Side-chain replacements in a minibinder against a response regulator domain

A methionine on one of the target's helices lay in the middle of this site, with alanines and a valine around it and a loop running alongside. The target was a response regulatory domain-containing protein from Pseudomonadota, and the binder was a 72-residue minibinder. All complexes described here were modeled, and the binding outcomes were predicted from them rather than measured.

Target sequence: MNKVFKLLKFLIVEDNFLIAIDLEAQLLDMGHDVIGIATTAPAAIAMASVAKPDVAIIDLQLAEGTRGQDAAIALWQDFGVPSIIVSGSLHQVTDSEKSAMAPLAMLSKPLMPGELRRAINTAGRSASPGRD

Starting binder: MVEVKEIAGMIVVRLELDGVDGFVVFDPDIPIEDDDQPSSGAQISIDKRADPEKTRRFFREAVEIFREVLAQ

Modelled complex:
Amino acid sequence: MNKVFKLLKFLIVEDNFLIAIDLEAQLLDMGHDVIGIATTAPAAIAMASVAKPDVAIIDLQLAEGTRGQDAAIALWQDFGVPSIIVSGSLHQVTDSEKSAMAPLAMLSKPLMPGELRRAINTAGRSASPGRD
Amino acid sequence: MVEVKEIAGMIVVRLELDGVDGFVVFDPDIPIEDDDQPSSGAQISIDKRADPEKTRRFFREAVEIFREVLAQ
């Protein structure tokens, strides 16, 4: 295998500022880049259209009037941007929404130490062209 | 350079200022209450190497451009 795994660009979709900066810090510590933090689904869509992230981290519980599921679906279907879903309310995701989002991982809040890193590493293995 | 686009009902202001290249996404239905830092109605994407003071100036300039767009 001649390819090297490289730095990924992340979009964070989260309306809680402290949670968003914690997620950003974790991604930067892993050596990844963060193109921005969006607090609503329309803002996430607009950011992804311009900055073209590789992966989105999406909290399903977003600011009033928007749903994280809508952001994840649009990012995947319109831009091919896969998502890692983070939520305290995963039971609220319908089977239809889960299929439409095609998430790389679905994680329950609060995240345990290292849980995000492991989810990203697992997603990279699944998508890796390094399989013979 | 300055570019202004409408995407998903949001107004995106892209600019370069003092070596900082990036954009701000504005919700035209949410008033801007702080010209110096991002909020739910004004969210920023910039090169992470920009220092906080340059980031504030960048954001402030984007807000002024956005207000001009709204005023037509």

At the start, binder Ile7, Ala8, Met10, Phe23 and Val25 covered the target helix from Pro42 to Ala51, including that methionine, Met47. On the binder's fourth strand, Gln43 and Ser45 hydrogen-bonded to the neighboring target loop. Each variant was made from the running best and compared with it.

Replacing binder Ala8 with Trp and Met10 with Leu was strongly disfavored by the calculation. Ala8, in a loop, had rested against target Ile45, and Met10, on the second strand, against target Pro42, Ala43 and Ala46. The variant could not be placed reliably, perhaps because the bulky indole or the branched leucine crowded the helix.

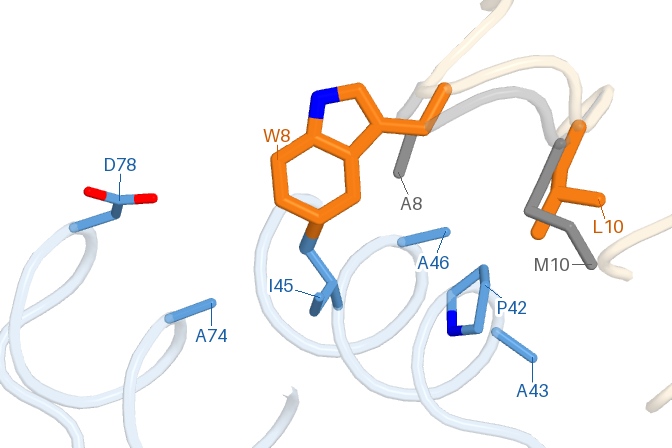
Ala8 to Trp and Met10 to Leu near target Pro42, Ala43, Ile45 and Ala46, with old side chains gray, new ones orange and target residues blue. The close-ups each come from a single predicted structure, whose polar contacts are dashed; the text follows the consensus of the predictions, so the two can differ.

With Ile7 to Gln and Lys48 to Glu, predicted affinity was lower. Glutamine kept the first strand's contacts with target Ala46 and Ser49, but binder loop position 48 lost its salt bridge to target Glu24. Either the charge reversal or the more polar packing could have been responsible.

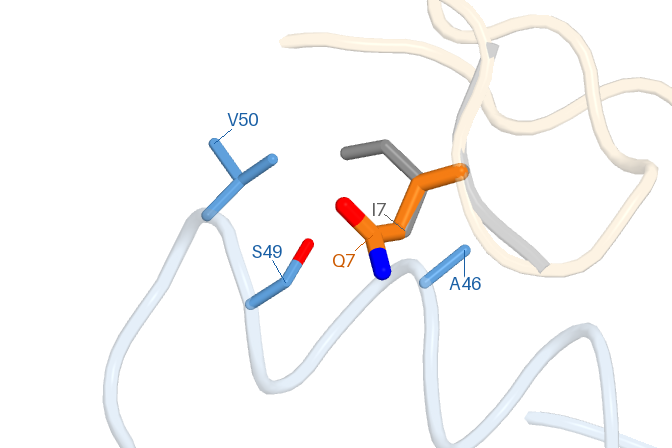
Ile7 to Gln beside target Ala46, Ser49 and Val50.

The variant carrying Ala8 to Leu and Gln43 to Thr was predicted to bind much more weakly. Binder Gln43 had lain against target Ala38 and hydrogen-bonded to target Thr39. No dependable complex emerged; threonine may have been too short to reach, or leucine too large beside target Ile45.

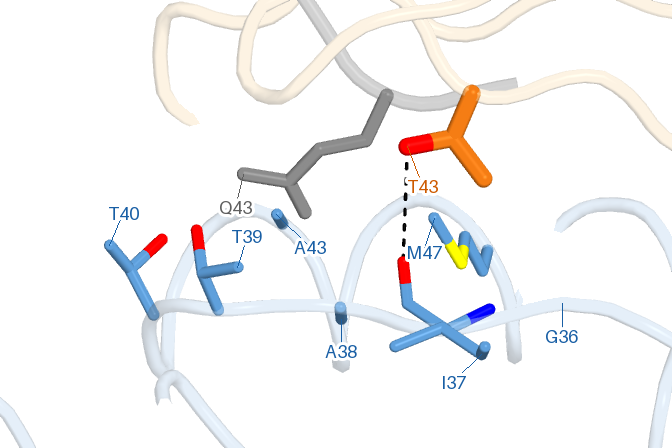
Gln43 to Thr near target Ala38, Thr39 and Ala43.

Phe23 to Tyr with Ser40 to Ala made the design far less likely to bind, by the model. Binder Phe23, on the third strand, had covered target Met47, Val50 and Ala51, whereas Ser40, in a binder loop, only grazed target Thr39. A hydroxyl on that nonpolar patch was a plausible cost, though the variant's placement was too uncertain to show it.

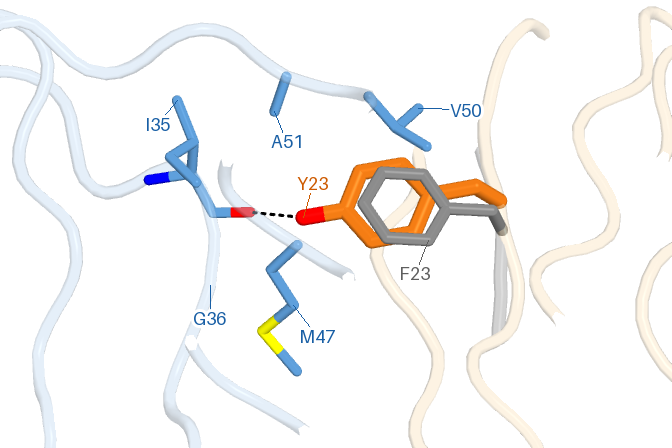
Phe23 to Tyr facing target Met47, Val50 and Ala51.

Val25 to Leu and Ser40 to Asn gave much lower predicted affinity. Binder Val25, also on the third strand, had fitted against target Ala43, Ala46 and Met47. The model found no convincing arrangement afterward, possibly because there was little room for a longer side chain.

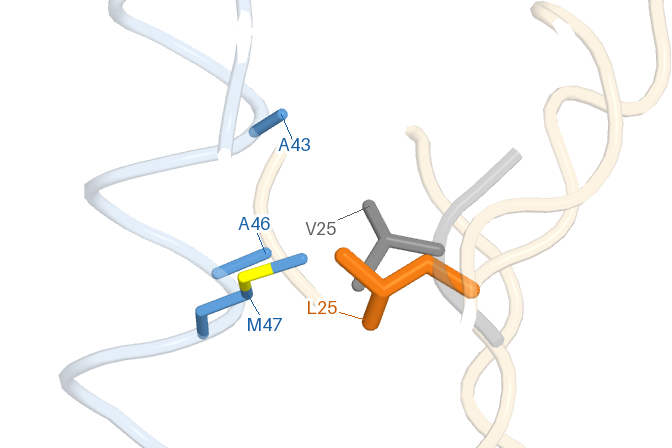
Val25 to Leu against target Ala43, Ala46 and Met47.

Met10 to Ile together with Phe23 to Ile was disfavored by the calculation. The original pair had spanned the target helix from Pro42 to Ala51, and without them the binding mode was unclear. Since isoleucine is also hydrophobic, the result suggested that shape and reach mattered too.

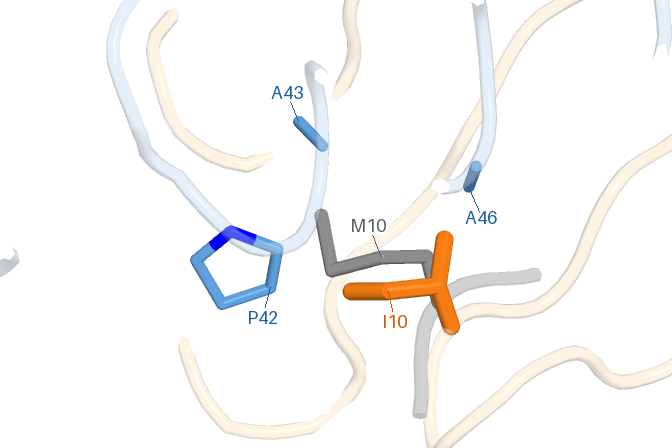
Met10 to Ile beside target Pro42, Ala43 and Ala46.

After Phe23 to Trp and Lys48 to Tyr, the design was predicted to bind far more weakly. Its new contacts could not be assigned with confidence. Tryptophan may have overfilled the space by target Met47 and Val50, and tyrosine could not supply the charge that had paired with target Glu24.

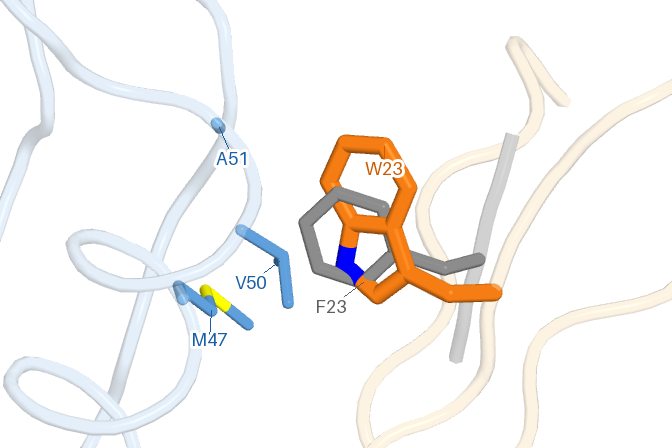
Phe23 to Trp facing target Met47, Val50 and Ala51.

Asp29 to Lys and Ser40 to Pro left predicted affinity about the same. Both lay in binder loops: position 29 made no lasting target contact with either charge, and proline brushed target Thr39 as serine had. The starting design remained the running best.

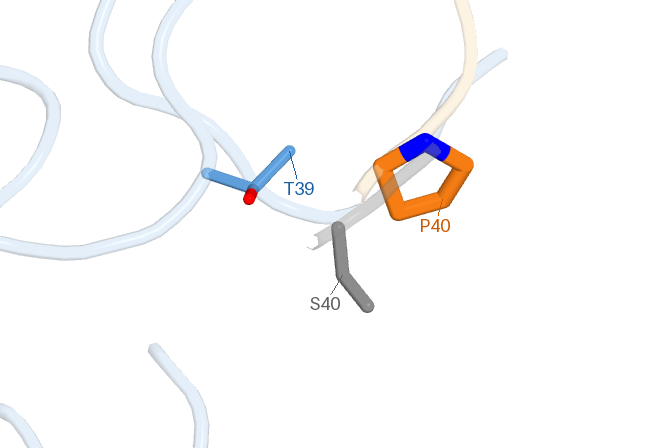
Ser40 to Pro near target Thr39.

Ser45 to Ala with Lys48 to Ser was heavily disfavored by the calculation. The pair removed both the hydroxyl that bonded to the backbone of target Ile35 and the charge that met target Glu24, and no reliable complex remained. These polar links may have helped align the binder, but their contributions were not separated.

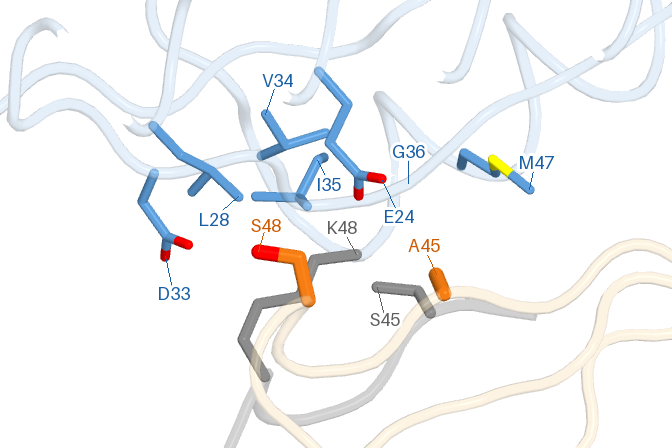
Ser45 to Ala and Lys48 to Ser near target Glu24, Val34 and Ile35.

With Arg14 to Ile and Gln43 to Met, predicted affinity was higher. On the binder's second strand, isoleucine settled against target Val50, which arginine had only skimmed. Methionine gave up the hydrogen bonds to target Thr39 but kept contact with target Ala38 and reached target Ala43. The added nonpolar packing at one or both positions probably outweighed the lost bonds. Both replacements were carried forward in the new running best.

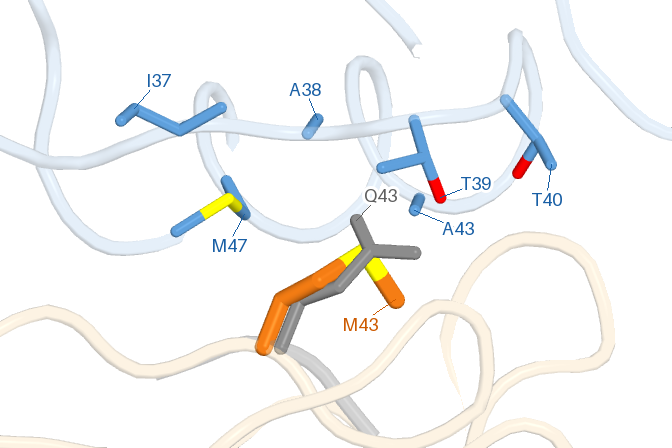
Gln43 to Met near target Ala38, Thr39 and Ala43.

Ala8 to Pro and Met10 to Leu made binding much less likely, by the model. In the running best, binder Ala8 touched target Pro42 and Ile45, next to the patch under binder Met10. The variant had no well-defined placement. Proline may have distorted the loop, although Met10 to Leu, present in an earlier large loss, was also suspect.

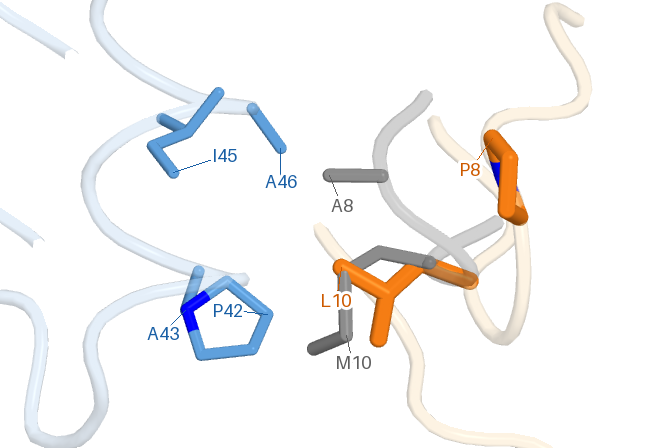
Ala8 to Pro and Met10 to Leu beside target Pro42, Ala43, Ile45 and Ala46.

The variant with Phe23 to Met and Lys48 to Tyr was predicted to bind more weakly. Methionine still reached target Met47, Val50 and Ala51, though perhaps less snugly than a flat ring. Binder Lys48 by then only grazed target Val34, and tyrosine made no persistent contact, so position 23 seemed the likelier cause.

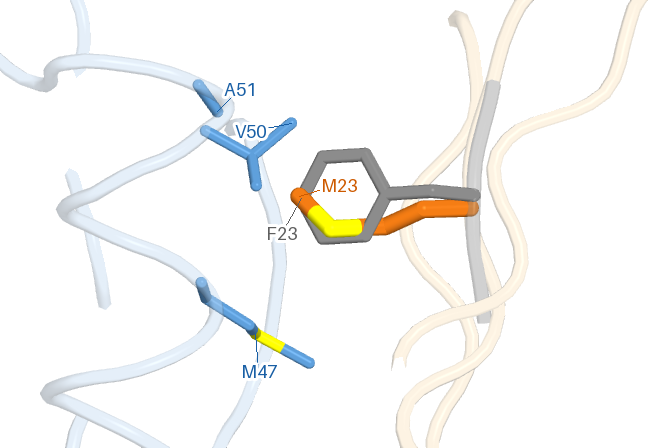
Phe23 to Met facing target Met47, Val50 and Ala51.

Ile30 to Val and Ser40 to Asp were neither favored nor disfavored by the calculation, and were not kept. Valine lost a faint contact with target Glu64, while aspartate stayed at the fringe of target Thr39. Both binder loop positions appeared peripheral.

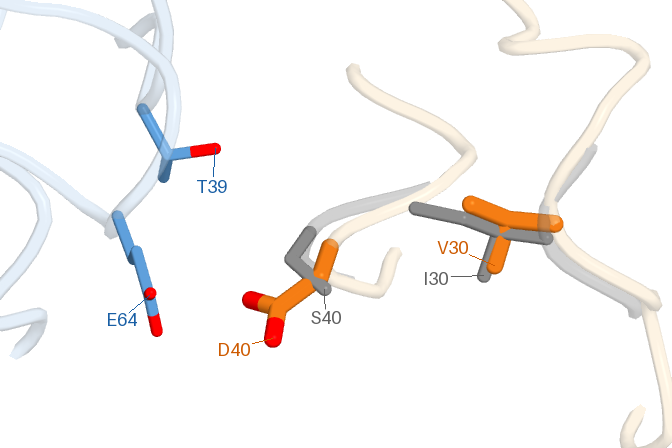
Ile30 to Val and Ser40 to Asp with target Glu64 and Thr39.

Combining Met10 to Val with Phe23 to Asp gave a variant predicted to bind far more weakly. Binder Met10 had covered target Pro42, Ala43 and Ala46, and binder Phe23 the adjoining patch around target Met47. The new complex was too uncertain to interpret, but valine probably lacked methionine's reach, and burying a charged aspartate on nonpolar surface would be expected to cost energy.

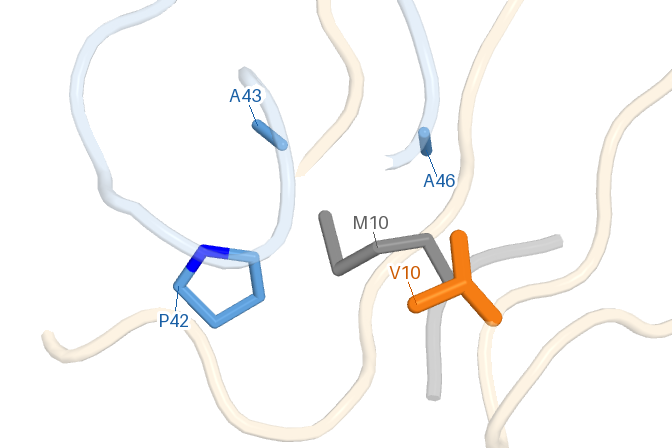
Met10 to Val beside target Pro42, Ala43 and Ala46, with the variant overlaid on the earlier design's pose.

For Val25 to Glu with Ile30 to Val, predicted affinity was far lower. Binder Val25 had lain on target Ala43 and Ala46, and the variant found no trustworthy fit. Because Ile30 to Val had been tolerated earlier, the probable cause was a larger, charged side chain pressed against nonpolar surface.

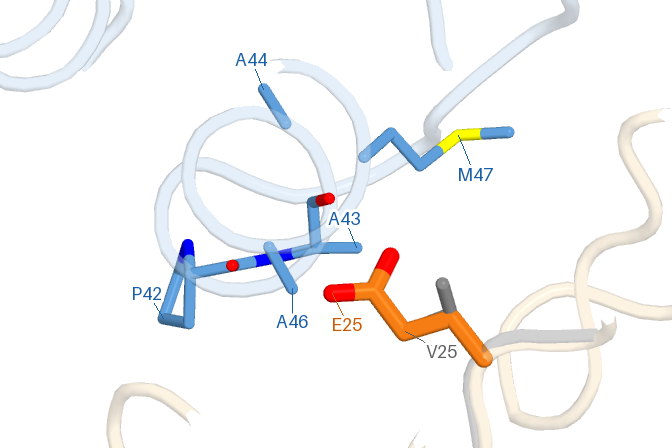
Val25 to Glu near target Ala43, Ala46 and Met47, with the variant superimposed on the earlier design's pose.

Met43 to Tyr with Ile44 to Leu was favored by the calculation. On the binder's fourth strand, tyrosine kept methionine's contacts with target Ala38 and Ala43, added packing against target Thr39 and Met47, and restored a hydrogen bond to Thr39. Leucine, like isoleucine before it, only brushed target Ile35, Gly36 and Met47, while binder Val25 lost its contact with target Ala43. The gain plausibly came from a side chain offering both a broad ring and a polar group where the target's loop met its helix, although neither replacement was tested alone. Both were kept.

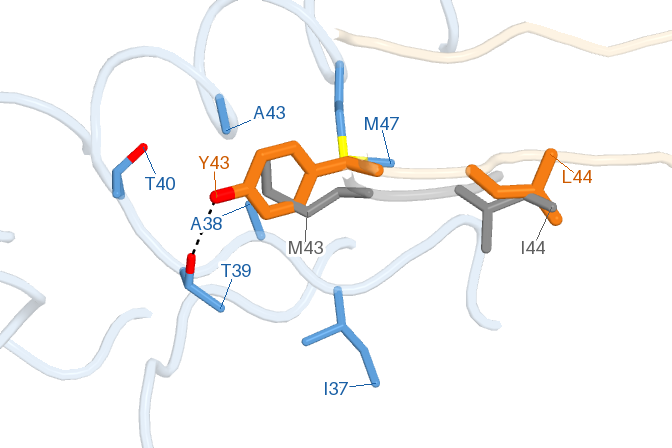
Met43 to Tyr and Ile44 to Leu near target Ala38, Thr39, Ala43 and Met47.

That variant was the best design overall. It differed from the start by Arg14 to Ile, Gln43 to Tyr and Ile44 to Leu, had a confidently modeled interface, and was predicted to bind far more tightly than the starting binder.

Final binder: MVEVKEIAGMIVVILELDGVDGFVVFDPDIPIEDDDQPSSGAYLSIDKRADPEKTRRFFREAVEIFREVLAQ

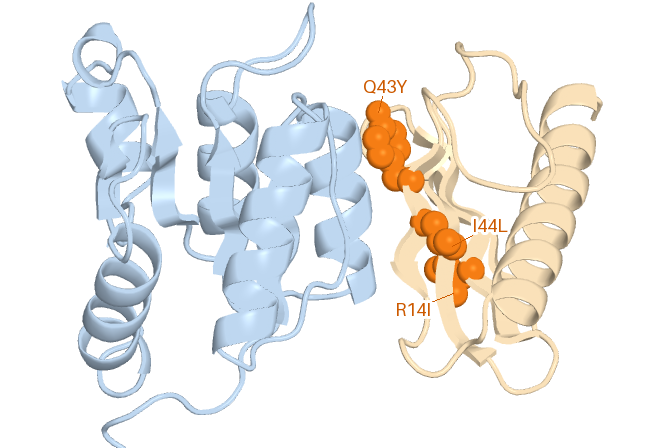
The whole final complex, with the target pale blue, the binder pale orange and the side chains that differ from the start as orange spheres.

Against this target, the predictions favored a close-fitting nonpolar face over the helix around target Met47. Binder Ile7, a small Ala8, a long unbranched Met10 and a compact Val25 covered the target from Pro42 to Ser49, while the plain ring of binder Phe23 and the aliphatic Ile14 met target Val50. Along the target loop, the favored design paired a large side chain able to pack and hydrogen-bond, binder Tyr43, with a small polar one, binder Ser45, bonded to the backbone of target Ile35.

The calculation disfavored variants with bulk or proline at binder position 8, branching at 10, any tested substitute for phenylalanine at 23, a longer or charged side chain at 25, a short one at 43, or loss of the hydroxyl at 45. Because replacements came in pairs, each of these preferences remained an inference. Every variant lacking binder Lys48 also fared worse, though its salt bridge was absent from the final interface, and binder loop positions 29, 30 and 40 appeared to matter little.